# An antibody Fv against chorismate mutase

## The starting design

The target was a chorismate mutase from an unclassified Gemmatimonadota bacterium, possibly a single domain of it. All structures were computed, and every judgment of binding came from those models rather than from measurement.

Target: MIEHWREDIDHLDRVLVRLLNLRARLVLRIARSKRAAGLSVRAPAREREVLRDVVDANPGPLAESAVLAVFRLIIRESRRLEEDM

Starting Fv: VH: EVQLQESGPSLVKPSQTLSLTCSVTGDSITSGRWSWIRKFPGNKLEYMGYIFVSGLTTYHPSLKSRISITRDTSKNQYYLQLNSVTTEDTATYYCARSPPGYWGQGTSVTVSS VL: DIVLTQSPATLSVTPGDSVSLSCRASQSVDFLLHWYQQKSHESPRLLIKYGDELVSGIPSRFSGSGSGTDFTLSINSVETEDFGMYFCQQSYGYTNTFGGGTKLEIK

Here is the predicted structure of the unmutated complex.
Amino acid sequence: MIEHWREDIDHLDRVLVRLLNLRARLVLRIARSKRAAGLSVRAPAREREVLRDVVDANPGPLAESAVLAVFRLIIRESRRLEEDM
Amino acid sequence: EVQLQESGPSLVKPSQTLSLTCSVTGDSITSGRWSWIRKFPGNKLEYMGYIFVSGLTTYHPSLKSRISITRDTSKNQYYLQLNSVTTEDTATYYCARSPPGYWGQGTSVTVSS
Amino acid sequence: DIVLTQSPATLSVTPGDSVSLSCRASQSVDFLLHWYQQKSHESPRLLIKYGDELVSGIPSRFSGSGSGTDFTLSINSVETEDFGMYFCQQSYGYTNTFGGGTKLEIK
């Protein structure tokens, strides 16, 4: 019983890692396009929109504060990745 | 447009169980989070608890020993049961999609001998 | 629990006045603060979500500002239909909480 739930979590974690990296690849693609167009890569208003959108989409049981904490970290690491390109 | 409608008794005797129904139209109750909120005499509002998309629930700590929130997805309804009521449970009870969200009209419940 | 303190408790104004209502949280709620209006014998109506986002269908004379612990609801040129109770609500914590309300009444 518990072993099957742990296996299910392991599978979900692999999917989560792949989704995070897919997101990161899209972030880099956008950043490259902005640089080629001479636009600023930093987008504080867009980052706020992303946070509101993920809070809106949150079905629970995670609290809104938990979803925010995770996505603020994702955005921070995405910004660091953009800086290294 | 999401609409919520509360139904149930308006008078409950002390020590009995208060049972309320929320009927939802315009959205599936499995697509969001749904709550019960009450407004005491004197305009104080209190979140009682809510039911998540998964069917898991979270309750206000002061109510945890006597509250139950359940649902019937085939009827698109969710329910409040509050056991062992006292006169302090006299309030207007709202169901709501939360947060932020739509509220029902509210139903007045008096707990009295 | 996160305590929301609304001030003033009562605000008496003449139609046409502009007013600001305050909501202060006992700890940061980030942008997860919402404003509702409740008129006599009606259910609460959502006005502003996420501190500053005007809900569709709400008149543009309503606006919100703030984040963290200090939030403001502003009404530019109050109309007679605006009288009633105003509540703030936080959705940051595992237990959502409401402020005590501000009554907006005719002078």
């Amino acid at each position: 019983m518990i072993e099957h739930w742990r296996e299910d979590i392991d599978h979900l974690d692999r999917v989560l890692v792949r989704l995070l990296n897919l997101r990161a690849r899209l972030v880099l693609r956008i950043a490259r396009s902005k640089r080629a167009a001479g636009l600023s890569v930093r987008a504080p208003a867009r980052e706020r929109e992303v946070l509101r959108d993920v809070v809106d989409a949150n079905p629970g049981p995670l609290a809104e504060s938990a979803v925010l904490a995770v996505f603020r970290l994702i955005i921070r690491e995405s910004r660091r990745l953009e800086e290294d390109m | 447009e999401v609409q919520l409608q509360e139904s149930g008794p308006s008078l409950v005797k002390p020590s009995q169980t208060l049972s309320l129904t929320c009927s939802v139209t315009g959205d599936s109750i499995t697509s969001g989070r749904w709550s019960w909120i009450r407004k005491f005499p004197g305009n104080k509002l209190e979140y009682m608890g809510y039911i998540f998309v998964s069917g898991l629930t979270t309750y206000h700590p002061s109510l945890k020993s006597r509250i139950s929130i359940t649902r019937d997805t085939s009827k698109n309804q969710y329910y409040l049961q509050l056991n062992s009521v006292t006169t302090e449970d006299t309030a207007t009870y709202y169901c709501a999609r939360s947060p932020p969200g739509y509220w029902g009209q509210g139903t007045s419940v008096t707990v009295s001998s | 629990d996160i305590v929301l303190t609304q001030s003033p408790a009562t605000l008496s104004v003449t139609p046409g006045d502009s007013v600001s209502l305050s909501c202060r949280a006992s700890q940061s709620v980030d942008f997860l603060l919402h404003w509702y209006q409740q008129k006599s014998h009606e259910s609460p109506r959502l006005l502003i979500k996420y501190g500053d986002e005007l809900v569709s269908g709400i008149p543009s004379r309503f606006s919100g500002s703030g984040s963290g612990t200090d939030f403001t609801l502003s009404i530019n040129s109050v109309e007679t239909e605006d009288f009633g109770m105003y509540f703030c609500q936080q959705s940051y914590g595992y237990t959502n909480t409401f402020g005590g309300g501000t009554k907006l009444e005719i002078k």

Residues are numbered sequentially along each chain, without an antibody numbering scheme.

The Fv sat across two target helices and the loop joining them, Asn58 to Ala63. The heavy chain covered the loop and reached target Glu64. The light chain lay on the helices, packing against target Leu51, Val55 and Leu68 and pairing acidic side chains with target Arg48, Arg52 and Arg72. This design was the current lead at the outset, and each mutant was built on, and compared with, the lead of its time.

## The connecting loop and its flanking helices

The first mutant combined heavy-chain p.Arg33Lys and p.Leu56Glu. Arg33, in CDR-H1, had packed on target Pro59 and formed a salt bridge with Glu64, while Leu56, in CDR-H2, had rested on target Pro61. The mutant was predicted to bind more strongly, and it became the current lead. Lys33 kept the salt bridge without the packing, and Glu56 made no steady contact. Trading a peripheral hydrophobic residue for a solvent-friendly one may have helped, but the contacts did not explain the gain.

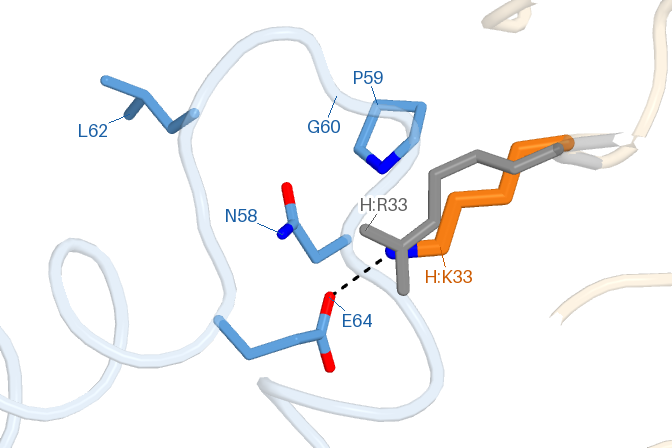
Heavy-chain p.Arg33Lys near target Asn58, Pro59 and Glu64, with the old side chain gray, the new one orange and target residues blue. Dashes in these pictures mark polar contacts in a single prediction; the text follows the consensus of the predictions, so the two can differ.

Next came light-chain p.Asp30Tyr, p.Tyr50Val and p.Tyr94Trp. Asp30, in CDR-L1, had packed on target Leu68 and paired with Arg72. Tyr50, in CDR-L2, had covered target Arg52, Val55 and Asp56, hydrogen-bonding to the last, and Tyr94, in CDR-L3, had lain on target Ala63. Predicted recognition of the target was far poorer, and the model could not place the Fv reliably. Removing a charge pair and a broad ring while enlarging another ring may have been too disruptive.

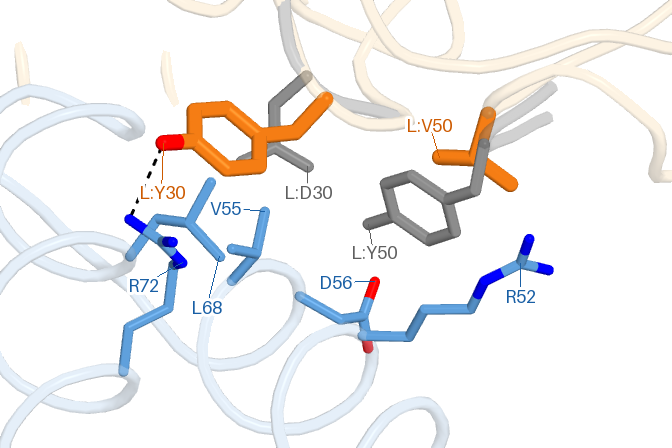
Light-chain p.Tyr50Val and p.Asp30Tyr with target Arg52, Val55, Asp56, Leu68 and Arg72.

Light-chain p.Asp30Asn and p.Leu32Tyr altered the partner of target Arg72 and a CDR-L1 leucine that had packed on target Val55, Glu64 and Leu68. The computed verdict was a severely impaired binder, again with no trustworthy placement. Asparagine lacks the charge for a salt bridge, and tyrosine may have crowded the space between the helices; either could have been responsible.

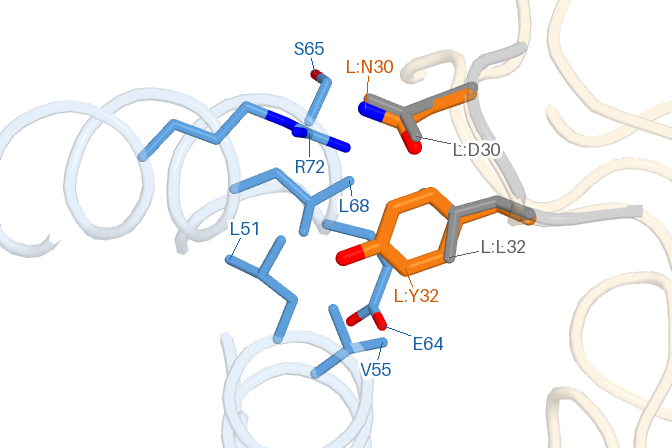
Light-chain p.Leu32Tyr and p.Asp30Asn, laid onto the earlier design's pose, with target Val55, Glu64, Leu68 and Arg72.

In CDR-L3, light-chain p.Ser91Thr and p.Tyr94Phe changed a residue that had grazed target Glu64 and the ring over Ala63. The mutant was expected to keep the affinity of the current lead and was not adopted. Both replacements made the same contacts as before, and heavy-chain Lys33 picked up target Pro59. The hydroxyl at position 94 therefore seemed dispensable.

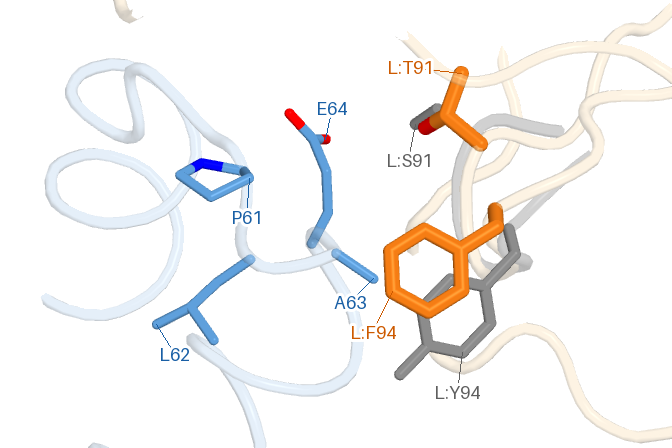
Light-chain p.Tyr94Phe and p.Ser91Thr near target Pro61, Leu62, Ala63 and Glu64.

## Around target Glu64 and Pro61

Heavy-chain p.Ser98Tyr was paired with light-chain p.Leu32Val. Ser98, in CDR-H3, had made no steady contact, whereas Leu32 had packed on target Val55, Glu64 and Leu68. This mutant was predicted to bind more strongly and took over as the current lead. Tyr98 only brushed target Glu64, and Val32 only brushed Glu64 and Leu68. However, heavy-chain Lys33 gained packing on target Pro59 and a hydrogen bond to the Asn58 backbone, and light-chain Phe31 reached target Val55. A smaller residue at 32 may have let its neighbors settle closer, though neither mutation was tested alone.

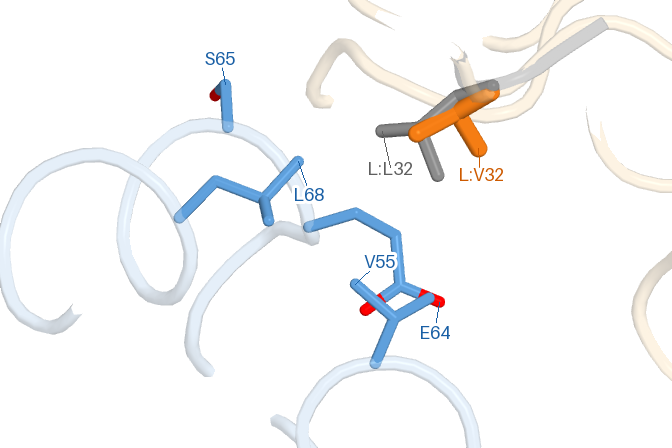
Light-chain p.Leu32Val with target Val55, Glu64, Ser65 and Leu68.

Heavy-chain p.Lys33His and light-chain p.Glu53Asp changed the salt-bridge partners of target Glu64 and Arg52, respectively. In the model, they likely disfavored complex formation. His33 retained the contacts with target Asn58 and Pro59, but both salt bridges disappeared. Heavy-chain Val53 also lost its backbone hydrogen bond to target Pro59, and light-chain Tyr50 let go of Arg52. Histidine is mostly neutral and aspartate is shorter than glutamate, which suggested that charge and reach mattered.

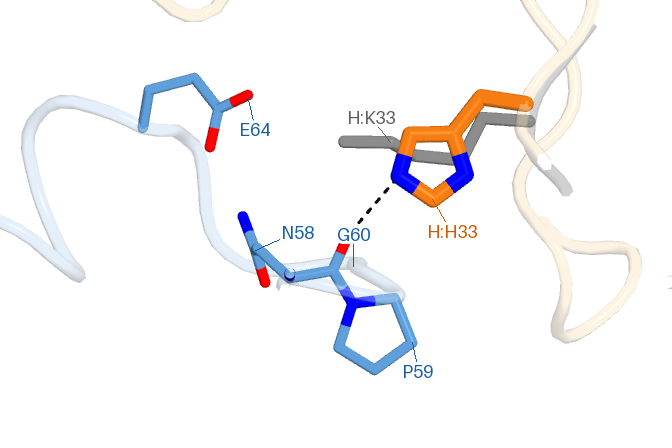
Heavy-chain p.Lys33His with target Asn58, Pro59, Gly60 and Glu64.

Heavy-chain p.Gly32Asp, p.Phe52Tyr and p.Glu56Asp followed. Gly32 had made no steady contact, Phe52 had packed on target Gly60 and Pro61, and Glu56 had by then just grazed Pro61. The mutant was predicted to bind about as strongly as the current lead, which stayed. Tyr52 packed as phenylalanine had, and neither aspartate engaged the target. Either flat ring apparently suited the glycine–proline surface.

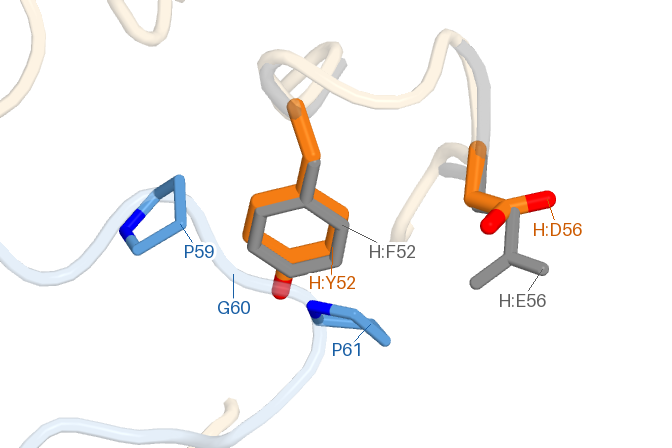
Heavy-chain p.Phe52Tyr and p.Glu56Asp beside target Pro59, Gly60 and Pro61.

## The light chain on the helices

Light-chain p.Phe31Leu and p.Tyr94Leu replaced two rings. Phe31 had spanned target Leu51, Arg52, Val55 and Leu68, and Tyr94 had covered Leu62 and Ala63. Modelled recognition of the target was poorer. Leu31 reached only Arg52, Leu94 reached only Ala63, and light-chain Tyr50 lost its backbone hydrogen bond with target Arg52. Leucine, though hydrophobic, seemed too small to cover these surfaces.

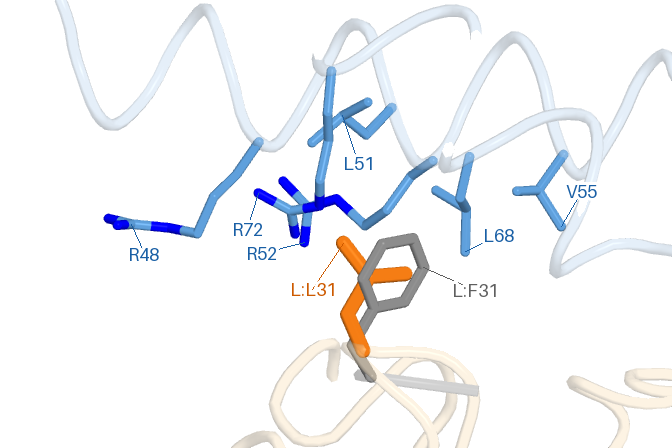
Light-chain p.Phe31Leu with target Leu51, Arg52, Val55 and Leu68.

Light-chain p.Asp30Val and p.Tyr92Met changed the partner of target Arg72 and a CDR-L3 residue that had packed on target Ser65 and Leu68, with backbone hydrogen bonds to Ser65. The prediction was for a much impaired binder. Val30 packed on Leu68 and Arg72 but could form no salt bridge. Met92 preserved the packing and added a backbone bond to target Glu64, while light-chain Tyr50 lost hold of Arg52. The missing charge was a plausible cause, as in the other Asp30 mutants, but was never isolated.

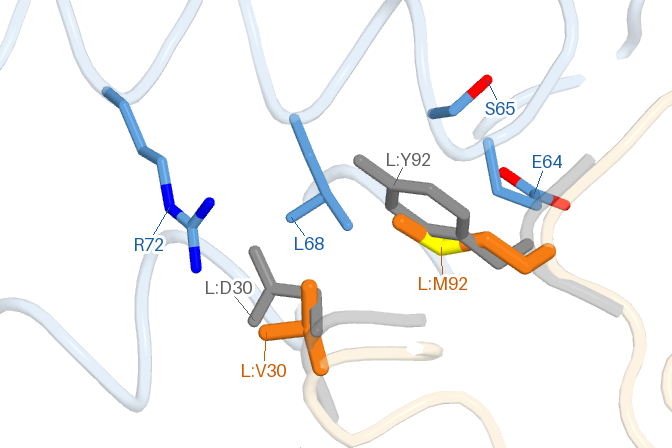
Light-chain p.Tyr92Met and p.Asp30Val with target Glu64, Ser65, Leu68 and Arg72.

Heavy-chain p.Lys33Arg and p.Tyr98Ala were combined with light-chain p.Tyr50Phe. Lys33 had held target Asn58, Pro59 and Glu64, Tyr98 had brushed Glu64, and Tyr50 had hydrogen-bonded to Arg52 and Asp56. The mutant was expected to lose affinity. Arg33 kept only the salt bridge, Ala98 made no steady contact, and Phe50 packed as before without the hydrogen bonds. The loss of polar contacts on both chains may have accounted for the decline.

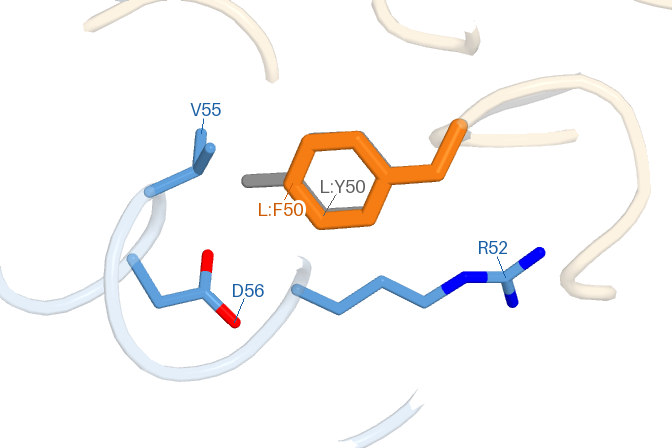
Light-chain p.Tyr50Phe with target Arg52, Val55 and Asp56.

Light-chain p.Tyr50Ala and p.Tyr92Gly removed the ring over target Arg52, Val55 and Asp56 and the ring over Ser65 and Leu68. Predicted binding was far weaker than that of the current lead. The backbone hydrogen bonds survived, but the packing at both positions vanished, as did the bond to Asp56. New contacts from heavy-chain Tyr98 to target Glu64 and light-chain Glu53 to target Arg52 apparently could not replace that buried surface.

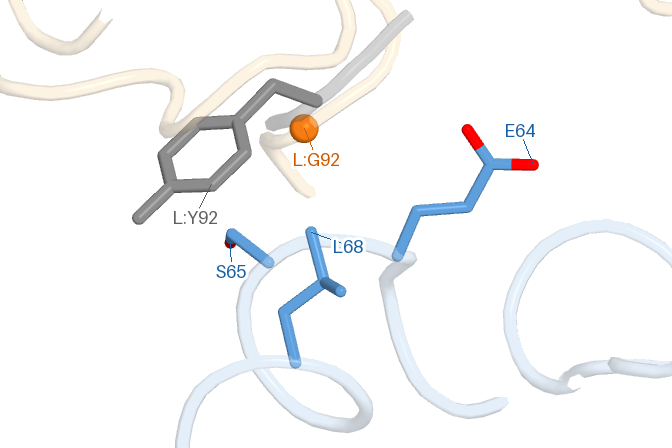
Light-chain p.Tyr92Gly with target Glu64, Ser65 and Leu68.

## CDR-H3 and the rim of the interface

Heavy-chain p.Tyr98Arg and light-chain p.Tyr92Phe changed the residue brushing target Glu64 and the ring on Ser65 and Leu68. They likely left complex formation about the same in the model, and were not kept. Phe92 reproduced the tyrosine's contacts, suggesting that its hydroxyl was unnecessary. Arg98 formed a salt bridge and a hydrogen bond with target Asp56, perhaps too exposed to yield a net gain.

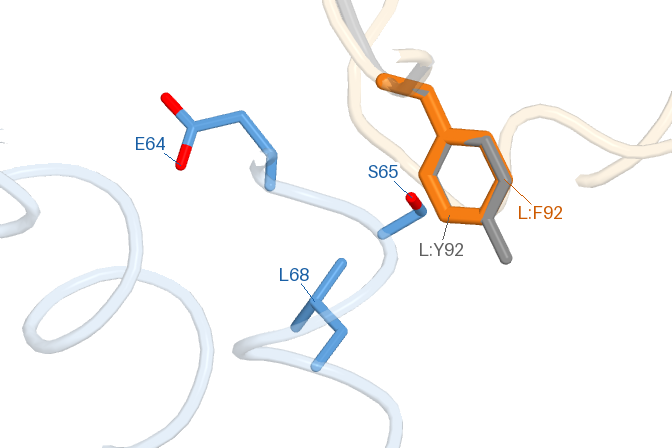
Light-chain p.Tyr92Phe with target Glu64, Ser65 and Leu68.

Heavy-chain p.Ser54Gly and p.Pro99Asp, with light-chain p.Val55Met, altered positions that had no steady target contact. The mutant was expected to bind more strongly and became the current lead. Gly54 and Met55 stayed clear of the target, and Asp99 lay near target Asp56, normally an unfavorable pairing. Elsewhere, light-chain framework Lys49 gained a salt bridge to target Asp56 and heavy-chain Glu56 packed on target Pro61, while heavy-chain Lys33 left Pro59. The benefit may have been indirect, through altered loop shape, and could not be assigned to one mutation.

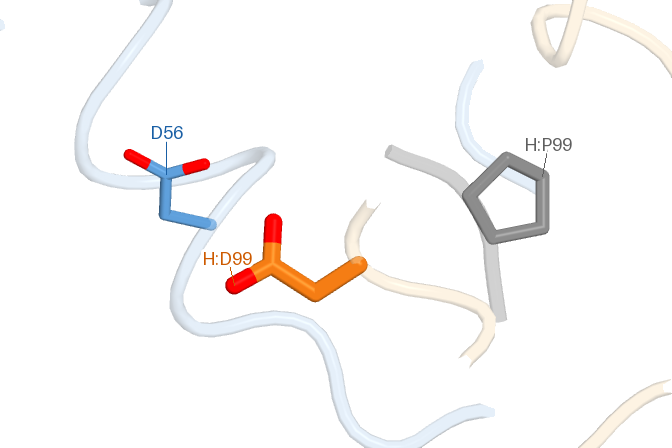
Heavy-chain p.Pro99Asp near target Asp56.

Heavy-chain p.Thr58Val and p.Gly101Ala, both at sites without steady contact, accompanied light-chain p.Gly93Ser, where glycine had skimmed target Ala63 and Ser65. Predicted recognition was intact but no better, so the current lead stood. Ser93 skimmed the same residues and the other two stayed uninvolved, although light-chain Tyr50 lost its backbone bond with target Arg52. These sites seemed to tolerate small changes.

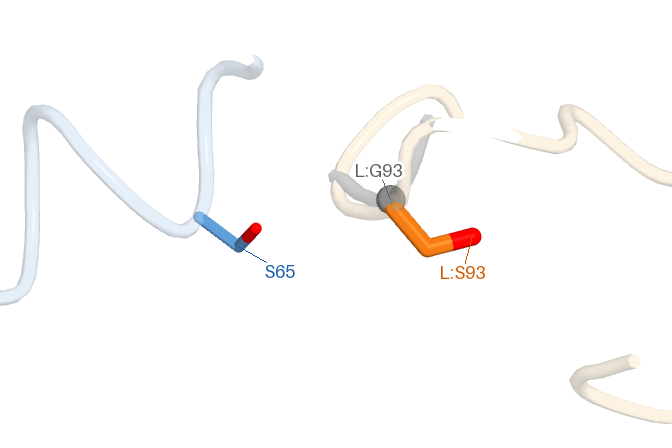
Light-chain p.Gly93Ser near target Ser65.

Light-chain p.Gly93Ser was also tried with heavy-chain p.Thr57Ala, another site without steady contact. The computed verdict was a roughly equivalent binder, and it was not adopted. Ser93 again only skimmed target Ala63 and Ser65, Ala57 stayed clear, and heavy-chain Glu56 slipped off target Pro61, a contact that appeared to matter little.

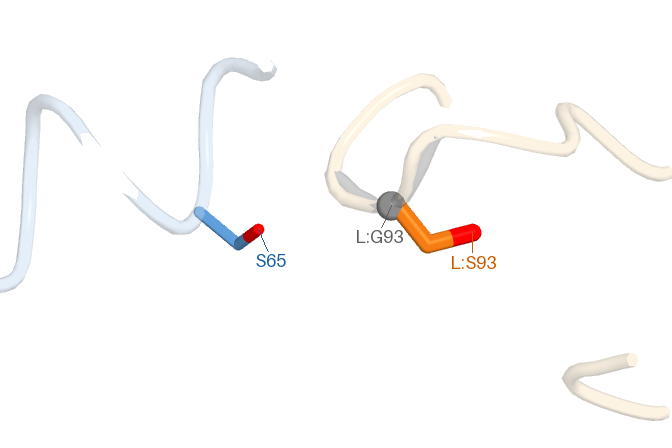
Light-chain p.Gly93Ser, from the mutant carrying heavy-chain p.Thr57Ala, beside target Ser65.

## What the target wanted

The best design carried heavy-chain p.Arg33Lys, p.Ser54Gly, p.Leu56Glu, p.Ser98Tyr and p.Pro99Asp, with light-chain p.Leu32Val and p.Val55Met. It was predicted to bind far better than the start, with a confidently modelled interface.

Best design: VH: EVQLQESGPSLVKPSQTLSLTCSVTGDSITSGKWSWIRKFPGNKLEYMGYIFVGGETTYHPSLKSRISITRDTSKNQYYLQLNSVTTEDTATYYCARYDPGYWGQGTSVTVSS VL: DIVLTQSPATLSVTPGDSVSLSCRASQSVDFVLHWYQQKSHESPRLLIKYGDELMSGIPSRFSGSGSGTDFTLSINSVETEDFGMYFCQQSYGYTNTFGGGTKLEIK

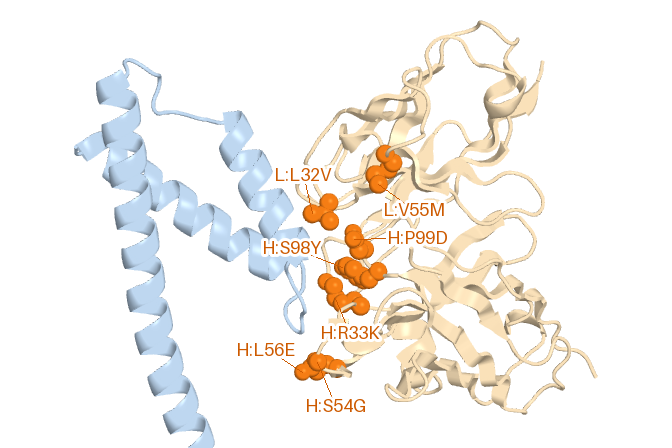
The final complex, with the target pale blue, the binder pale orange and side chains differing from the start as orange spheres.

Because mutations came in groups, each positional preference was an inference. On the helices, the predictions favored light-chain aromatics: Phe31 over target Leu51, Val55 and Leu68, Tyr50 with its hydroxyl toward target Asp56, and tyrosine or phenylalanine at 92 and 94. They also favored charge pairing, with light-chain Asp30 facing target Arg72, Asp52 and Glu53 facing target Arg52, and Lys49 facing target Asp56, alongside a compact valine at light-chain 32.

At the loop, they favored heavy-chain Lys33 for target Glu64 and Asn58, a flat ring at heavy-chain 52 over target Gly60 and Pro61, and the backbone bond from heavy-chain Val53 to target Pro59. The changes to avoid, on these predictions, were neutralizing light-chain Asp30, replacing the light-chain rings with non-aromatic side chains, adding bulk at light-chain 32 or 94, and breaking the salt bridges to target Glu64 and Arg52.